A lysine sits almost at the start of this KTSC domain-containing protein, placing a long, positively charged side chain on a strand at the binding site. From there the site extends across neighboring strands and loops to a helix.

The target sequence: MKRVAVKSTSLRALGYDLDAKALEVEFHNGSQYRYEQVPAEVVQALLEADSLGRYFNQVFKAQQYPYRRID

The starting binder, a nanobody: EVQLLESGGGEVQPGGSLRLSCAASGFTIINDYLSWYRQAPGKQREWVSVIDDKGTKAYAESVKGRFTISRDNAKNTLYLQMSSLRAEDTAVYYCTSVRFYDSRSYLLEMYWGQGTLVTVKP

Co-folded model of the target and the binder:
């Protein structure tokens, strides 16, 4: 999956596969997670957030998409 | 210099149609996720639609079945075909571009156009 680096104290990079509705995130500690069933609208809100890391931890995780560790 | 320039906005009657265009310059769109957003007066900006680099499309529920997003990589242009327009579709429409890479070395950049006004008369 293609990824892009982000300015965040917790997240290093993220990527999104629109066809699979899969969001992958990489943390600065090297851990990587794949979230499933993530609608494009949710990812678009994440990408435009003022603080992407805060939005991820406070809003995105609260929606409890299924996920697995992939590193 | 990177620019996105929207055009095609205007006034229409309810039930009418418009086609919006977004011309990119300073970069090629071939590898980008391209989106439309809109902002009505006094409201928060909302996402409308996205098309990825492979042509996969997604729509906000409020426009699904009425709007069609498309891209022409040869003309470096994004389109939004709007039909069955309603008063609640009145907004400034913005196009955006985001690129993902095979490497996490490149920082997220989200480019925005200046917007084009669509007015659906009541």
């Amino acid at each position: 999956m293609k990824r892009v680096a982000v300015k965040s104290t917790s997240l290093r990079a993220l990527g999104y596969d629109l066809d699979a509705k899969a969001l992958e995130v990489e943390f600065h500690n090297g851990s990587q997670y794949r979230y499933e069933q993530v609608p494009a609208e949710v990812v678009q809100a994440l990408l435009e957030a003022d603080s992407l890391g805060r939005y991820f931890n406070q809003v995105f995780k609260a929606q409890q998409y299924p996920y697995r560790r992939i590193d | 210099e990177v620019q996105l320039l929207e055009s095609g906005g205007g006034e229409v009657q309810p039930g009418g149609s418009l086609r919006l265009s977004c011309a990119a310059s300073g970069f090629t769109i071939i590898n980008d996720y391209l989106s439309w957003y809109r902002q009505a007066p006094g409201k928060q900006r909302e996402w409308v639609s996205v098309i990825d680099d492979k042509g996969t499309k997604a729509y906000a529920e409020s426009v699904k079945g009425r709007f069609t997003i498309s891209r022409d990589n040869a003309k470096n242009t994004l389109y939004l075909q709007m039909s069955s327009l309603r008063a609640e579709d009145t907004a400034v429409y913005y196009c955006t571009s985001v690129r993902f890479y095979d490497s996490r070395s490149y920082l997220l950049e989200m480019y925005w156009g200046q917007g084009t006004l669509v007015t659906v008369k009541p």

Nothing here has been measured in a lab: every structure and every effect is a computed prediction. Residues are numbered sequentially along each chain, not by an antibody scheme, and CDR1 to CDR3 are the nanobody's binding loops. Each replacement is made on the working design, the best one so far.

What does Tyr101Asp do in CDR3? It is expected to help. The backbone hydrogen bond to target Arg3 stays, contact with target Val4 goes, and binder Phe100 now reaches target Leu14. A short acidic side chain may suit the positive surroundings of target Lys2 and Arg3. Asp101 joins the working design.

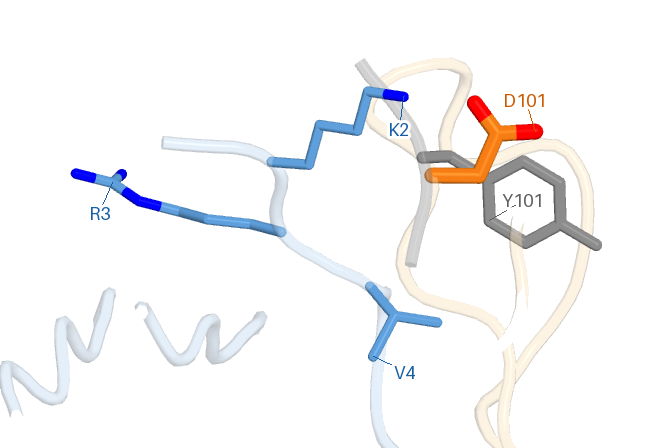
Tyr101Asp, with the old side chain in gray, the new one in orange, and target Lys2, Arg3 and Val4 in blue. Here and below, any dashes link polar atoms that lie close in one sampled model; a bond that most other predictions lack is treated as absent in the text.

How does Asp53Trp fare in CDR2? Predicted affinity increases. A salt bridge to target Lys2 gives way to packing against the same lysine, whose hydrocarbon stem plausibly suits a broad ring. Among other shifts, binder Asn31 meets that lysine too, and binder Lys54 pairs with target Asp17. Trp53 is carried forward.

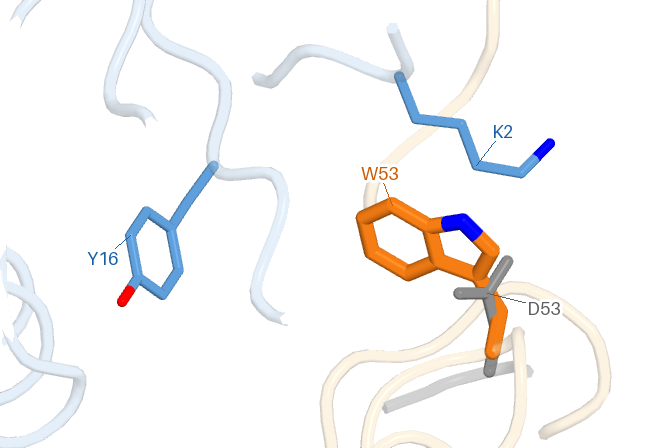
Asp53Trp beside target Lys2 and Tyr16.

What about Tyr106Val in CDR3? This replacement is predicted to be harmful and is dropped. The backbone hydrogen bond to target Ala5 survives, so the cause may be indirect: binder Arg104 shifts from target Arg12 toward the similarly positive Arg3, and binder Asn31 leaves target Lys2.

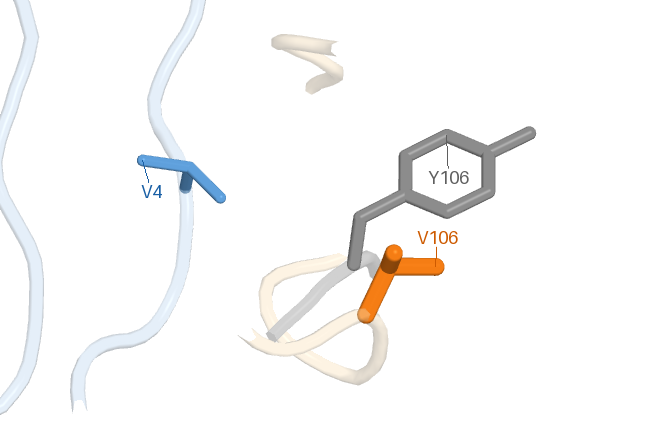
Tyr106Val with target Val4.

Does Thr56Arg in CDR2 make a difference? Predicted affinity is lower, so threonine stays. Arginine keeps the contacts with target Leu18 and Asp19 and forms a salt bridge to target Asp17. But binder Lys54 loses its own bridge to that aspartate, suggesting that one charge pair merely displaces another.

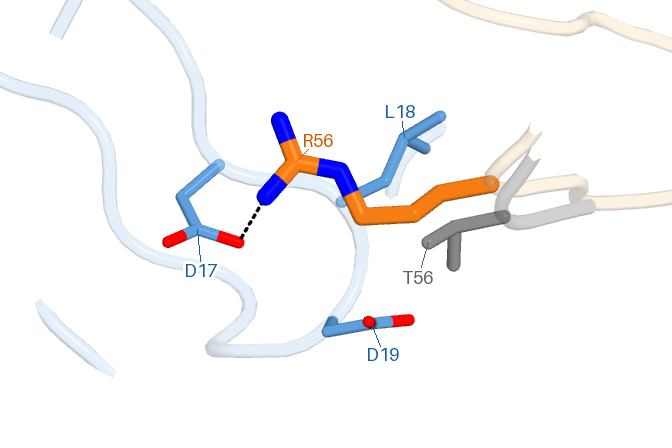
Thr56Arg near target Asp17, Leu18 and Asp19.

What happens with Met110Ala in CDR3? Predicted affinity decreases sharply. Methionine lies against Leu47 and Glu48 on the target's helix, whereas alanine makes no lasting contact, probably because it is too short to reach. The working design keeps Met110.

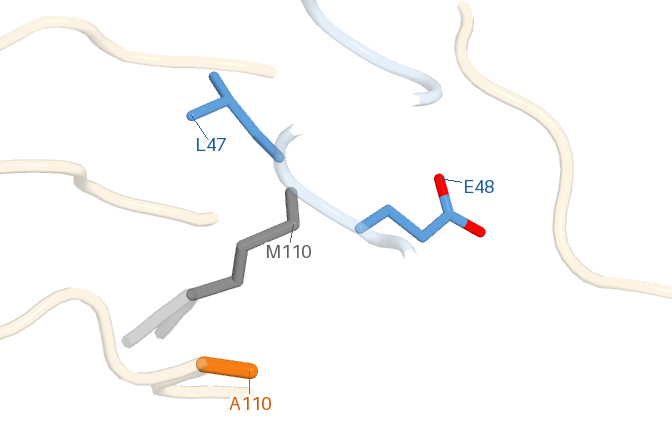
Met110Ala with target Leu47 and Glu48.

And Arg104Met, in the same loop? It is predicted to be harmless, with no clear gain. Arginine forms a salt bridge with target Glu26 but sits near positive target Arg12. Methionine gives up both and rests against target Arg3, Val4, Ala5 and Ala13, so losses and gains may cancel. Arg104 stays.

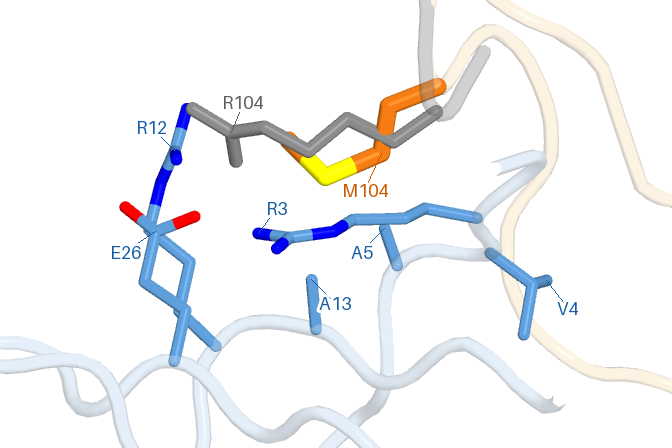
Arg104Met among target Arg3, Val4, Ala5, Arg12, Ala13 and Glu26.

How does CDR1 take Asn31Trp? The replacement is expected to hurt and is set aside. Asparagine sits against target Lys2, which tryptophan only grazes. Binder Phe100 also loses contact with that lysine, and binder Asp102 loses its salt bridge to it, so the added bulk may unsettle the cluster.

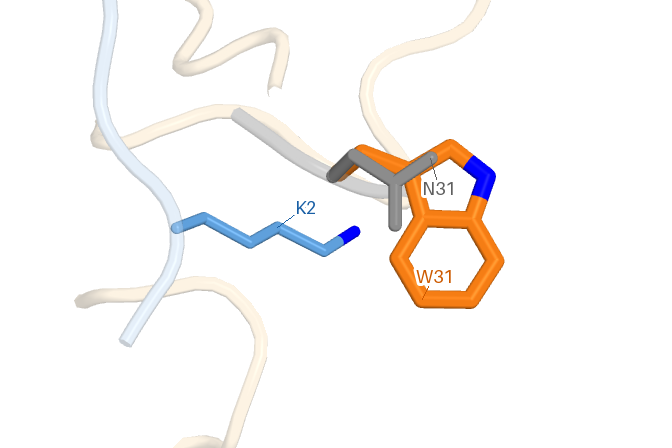
Asn31Trp next to target Lys2.

What comes of Asp101Glu in CDR3? Predicted affinity decreases, and aspartate remains. The charge is unchanged, but the backbone hydrogen bond to target Arg3 disappears, and binder Phe100 slips off target Lys2 and Arg3. One extra carbon seems enough to disturb how the loop meets the strand.

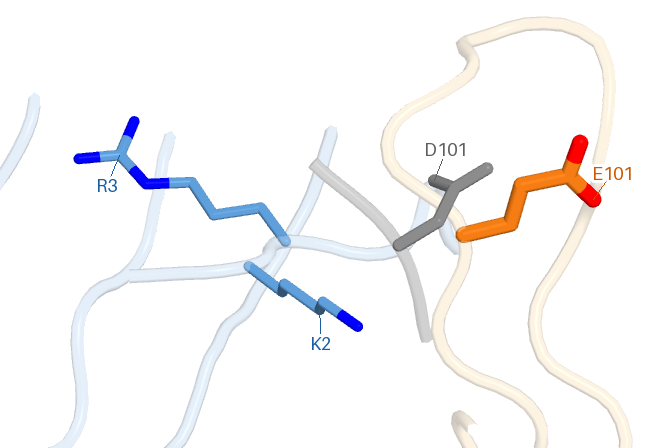
Asp101Glu with target Lys2 and Arg3.

Where does Tyr106Leu leave the design? Its predicted affinity is lower, so Tyr106 is retained. Like valine, leucine preserves the backbone bond to target Ala5, while binder Arg104 loses its packing against target Arg12. The position's own contacts do not explain the preference for tyrosine.

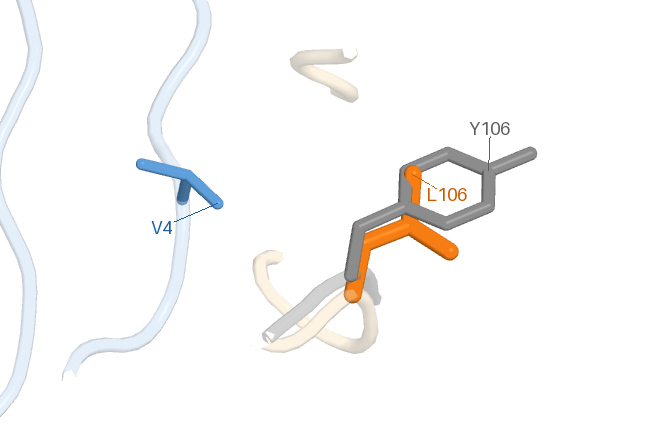
Tyr106Leu beside target Val4.

What is the effect of Asp101Ala? It is expected to hurt badly and is not kept. The backbone bond to target Arg3 is lost, along with the salt bridge between binder Asp102 and target Lys2. Alanine may fare worse than glutamate because it also gives up the negative charge.

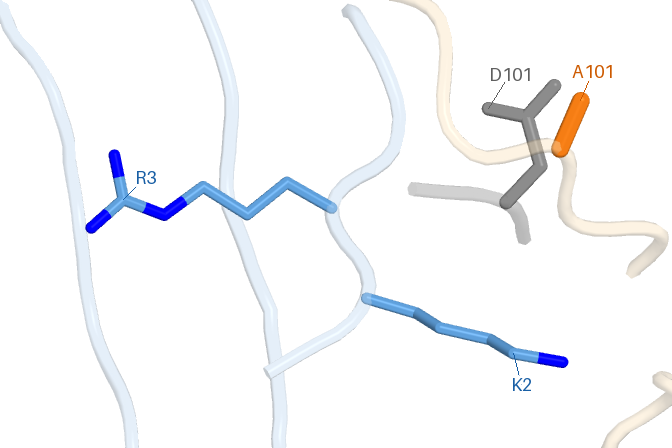
Asp101Ala near target Lys2 and Arg3.

How does Leu107Pro play out in CDR3? Predicted affinity is far lower, and leucine stays. Leucine spans target Ala5, Val6 and Lys7, while proline holds only the lysine. Binder Asp101 also loses its backbone bond to target Arg3, suggesting that proline's rigid ring distorts the loop at a distance.

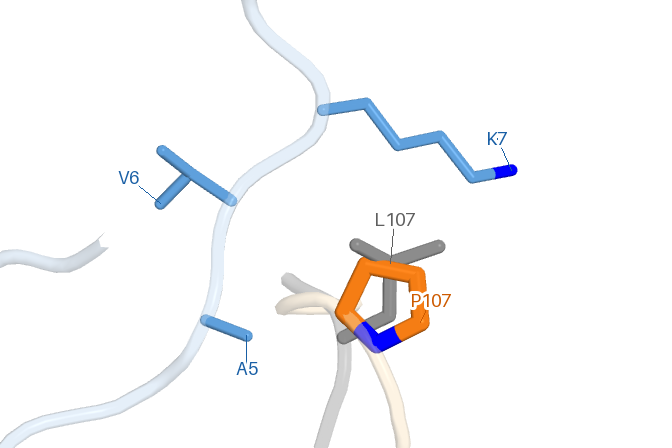
Leu107Pro along target Ala5, Val6 and Lys7.

What follows from Phe100Met in CDR3? The replacement is predicted to be harmful. Phenylalanine touches target Lys2, Arg3, Val4 and Leu14, whereas methionine meets target Val4 and Gly15. A flexible chain probably fills this space between strands less well than a flat ring. Phe100 remains.

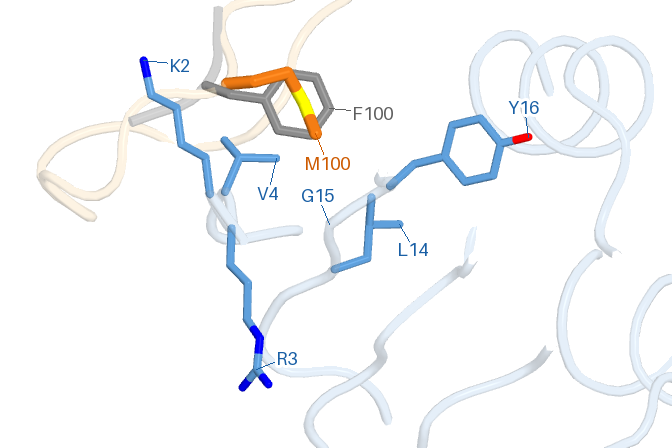
Phe100Met among target Lys2, Arg3, Val4, Leu14, Gly15 and Tyr16.

Does Asp52Ile in CDR2 change anything? Predicted affinity decreases steeply, so aspartate is kept. Both side chains lie against target Leu18, and no other contact changes. Isoleucine looks like a natural partner for leucine, and the contacts leave this large loss unexplained.

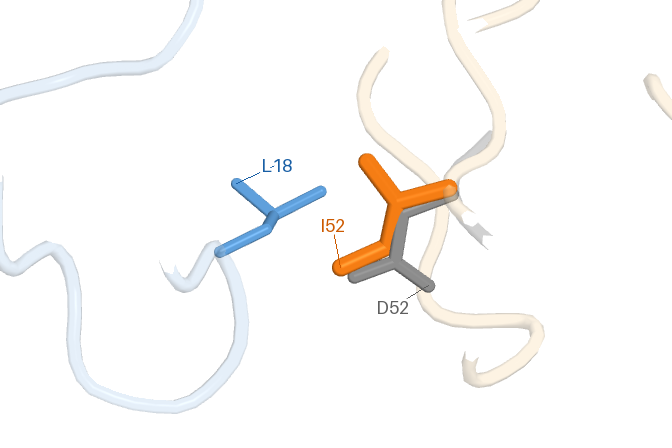
Asp52Ile beside target Leu18.

How does Trp53Tyr compare with the working design? It is expected to hurt, and tryptophan stays. Tyrosine still leans on target Lys2 and adds a hydrogen bond to its backbone, but binder Asp102 loses its salt bridge to that lysine. The larger ring may hold the lysine in a better position.

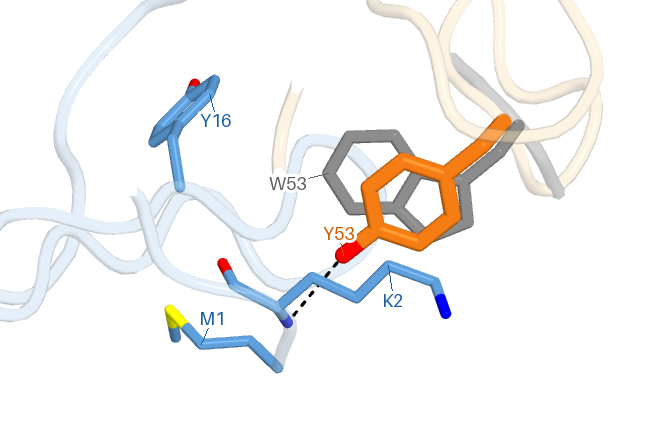
Trp53Tyr with target Met1, Lys2 and Tyr16.

And Trp53Glu? Predicted affinity is lower, so this design is dropped too. Despite its complementary charge, glutamate finds no stable partner, and the packing against target Lys2 is gone. Together with the original aspartate, this suggests that a broad ring serves better here than an acid.

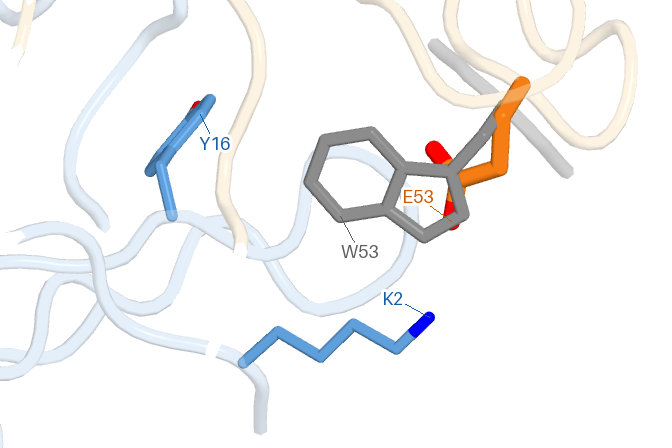
Trp53Glu near target Lys2 and Tyr16.

What does Leu107Ala do? It is predicted to be harmful, though less so than proline. Alanine only brushes target Val4, Ala5 and Lys7, where leucine covers the stretch from Ala5 to Lys7. Side-chain bulk therefore seems to matter, and Leu107 is retained.

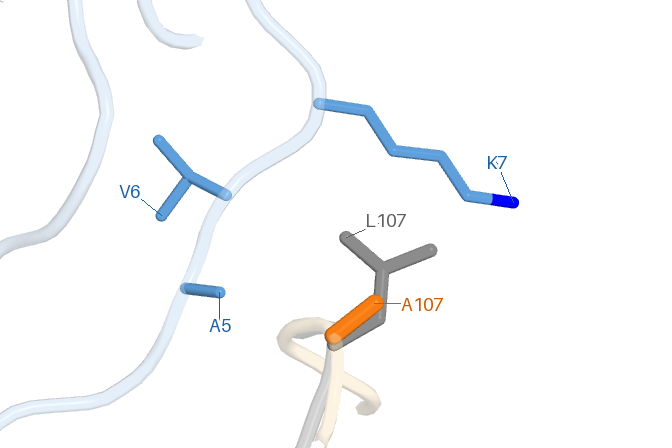
Leu107Ala along target Ala5, Val6 and Lys7.

How does Asp102Glu fare in CDR3? Predicted affinity is essentially unchanged. Either acid forms the salt bridge with target Lys2, so this position appears to tolerate extra length better than its neighbor, binder Asp101. The working design keeps Asp102.

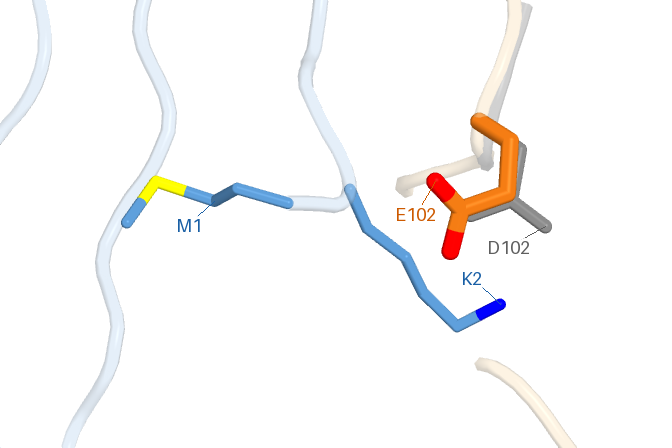
Asp102Glu with target Met1 and Lys2.

What happens with Tyr33Trp in CDR1? Predicted affinity is higher. Tryptophan keeps tyrosine's contacts with target Tyr16 and Leu47, extends to target Leu18 and Gln44, and forms a hydrogen bond to the glutamine. Binder Tyr37 settles against that glutamine too. The larger ring probably fills the space beside the helix more completely. Trp33 enters the working design.

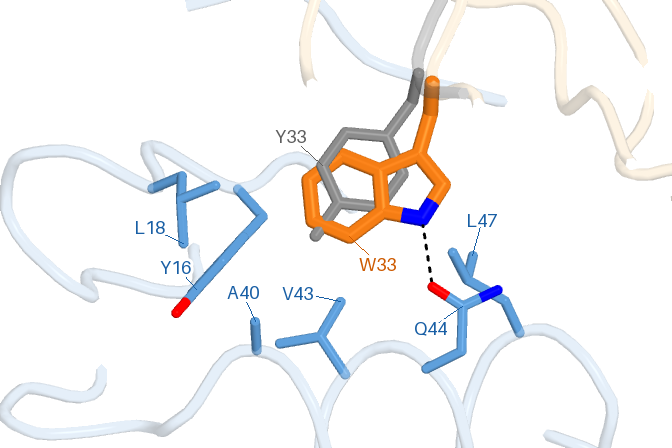
Tyr33Trp among target Tyr16, Leu18, Ala40, Val43, Gln44 and Leu47.

With Trp33 in place, what does Leu107Pro do? It is again expected to hurt, less severely this time, and is discarded. Leucine's hold on target Ala5, Val6 and Lys7 shrinks to a glancing contact with the alanine. Binder Asp101 again loses its bond to target Arg3, consistent with a distorted loop.

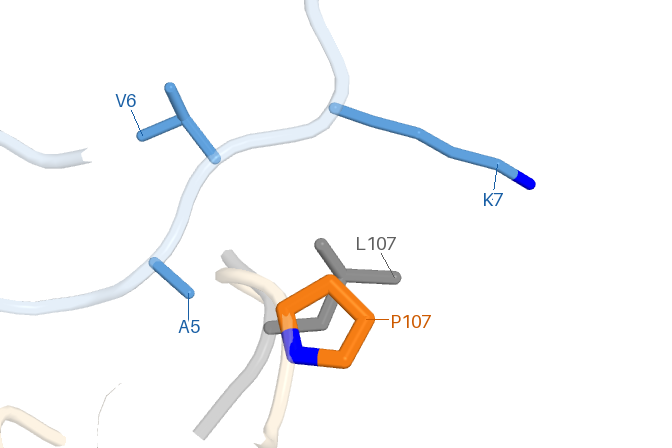
Leu107Pro with target Ala5, Val6 and Lys7.

The best design overall combines Tyr33Trp, Asp53Trp and Tyr101Asp. Its predicted affinity is far higher than the starting nanobody's, and its interface is modelled with confidence.

Its sequence: EVQLLESGGGEVQPGGSLRLSCAASGFTIINDWLSWYRQAPGKQREWVSVIDWKGTKAYAESVKGRFTISRDNAKNTLYLQMSSLRAEDTAVYYCTSVRFDDSRSYLLEMYWGQGTLVTVKP

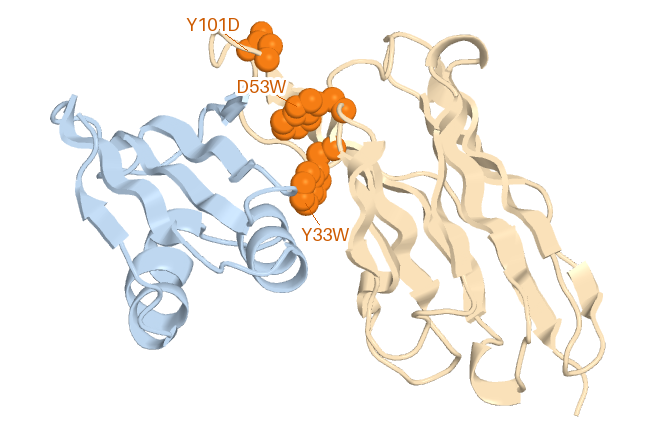
The whole final complex, with the target in pale blue, the binder in pale orange, and the side chains that differ from the start as orange spheres.

So what does this target want from a binder? The predictions favor a CDR3 that pairs with the target's first strand, with backbone hydrogen bonds from binder Asp101 to target Arg3 and from binder Tyr106 and Leu108 to target Ala5. Side chains count even at these backbone contacts: aspartate is the best of those tried at 101, and tyrosine at 106. Around target Lys2, the favored binder has the rings of Trp53 and Phe100, a compact Asn31, and either acid at 102.

Elsewhere the predictions favor large nonpolar side chains, with binder Trp33 and Met110 against the helix around target Leu47, and binder Leu107 along target Ala5 to Lys7. In the binder, they argue against trimming 107 or 110 to alanine, and against proline at 107, tryptophan at 31, isoleucine at 52 or arginine at 56. A new salt bridge or hydrogen bond is not enough to raise predicted affinity in the designs where a neighbor loses its own pairing with the same target residue.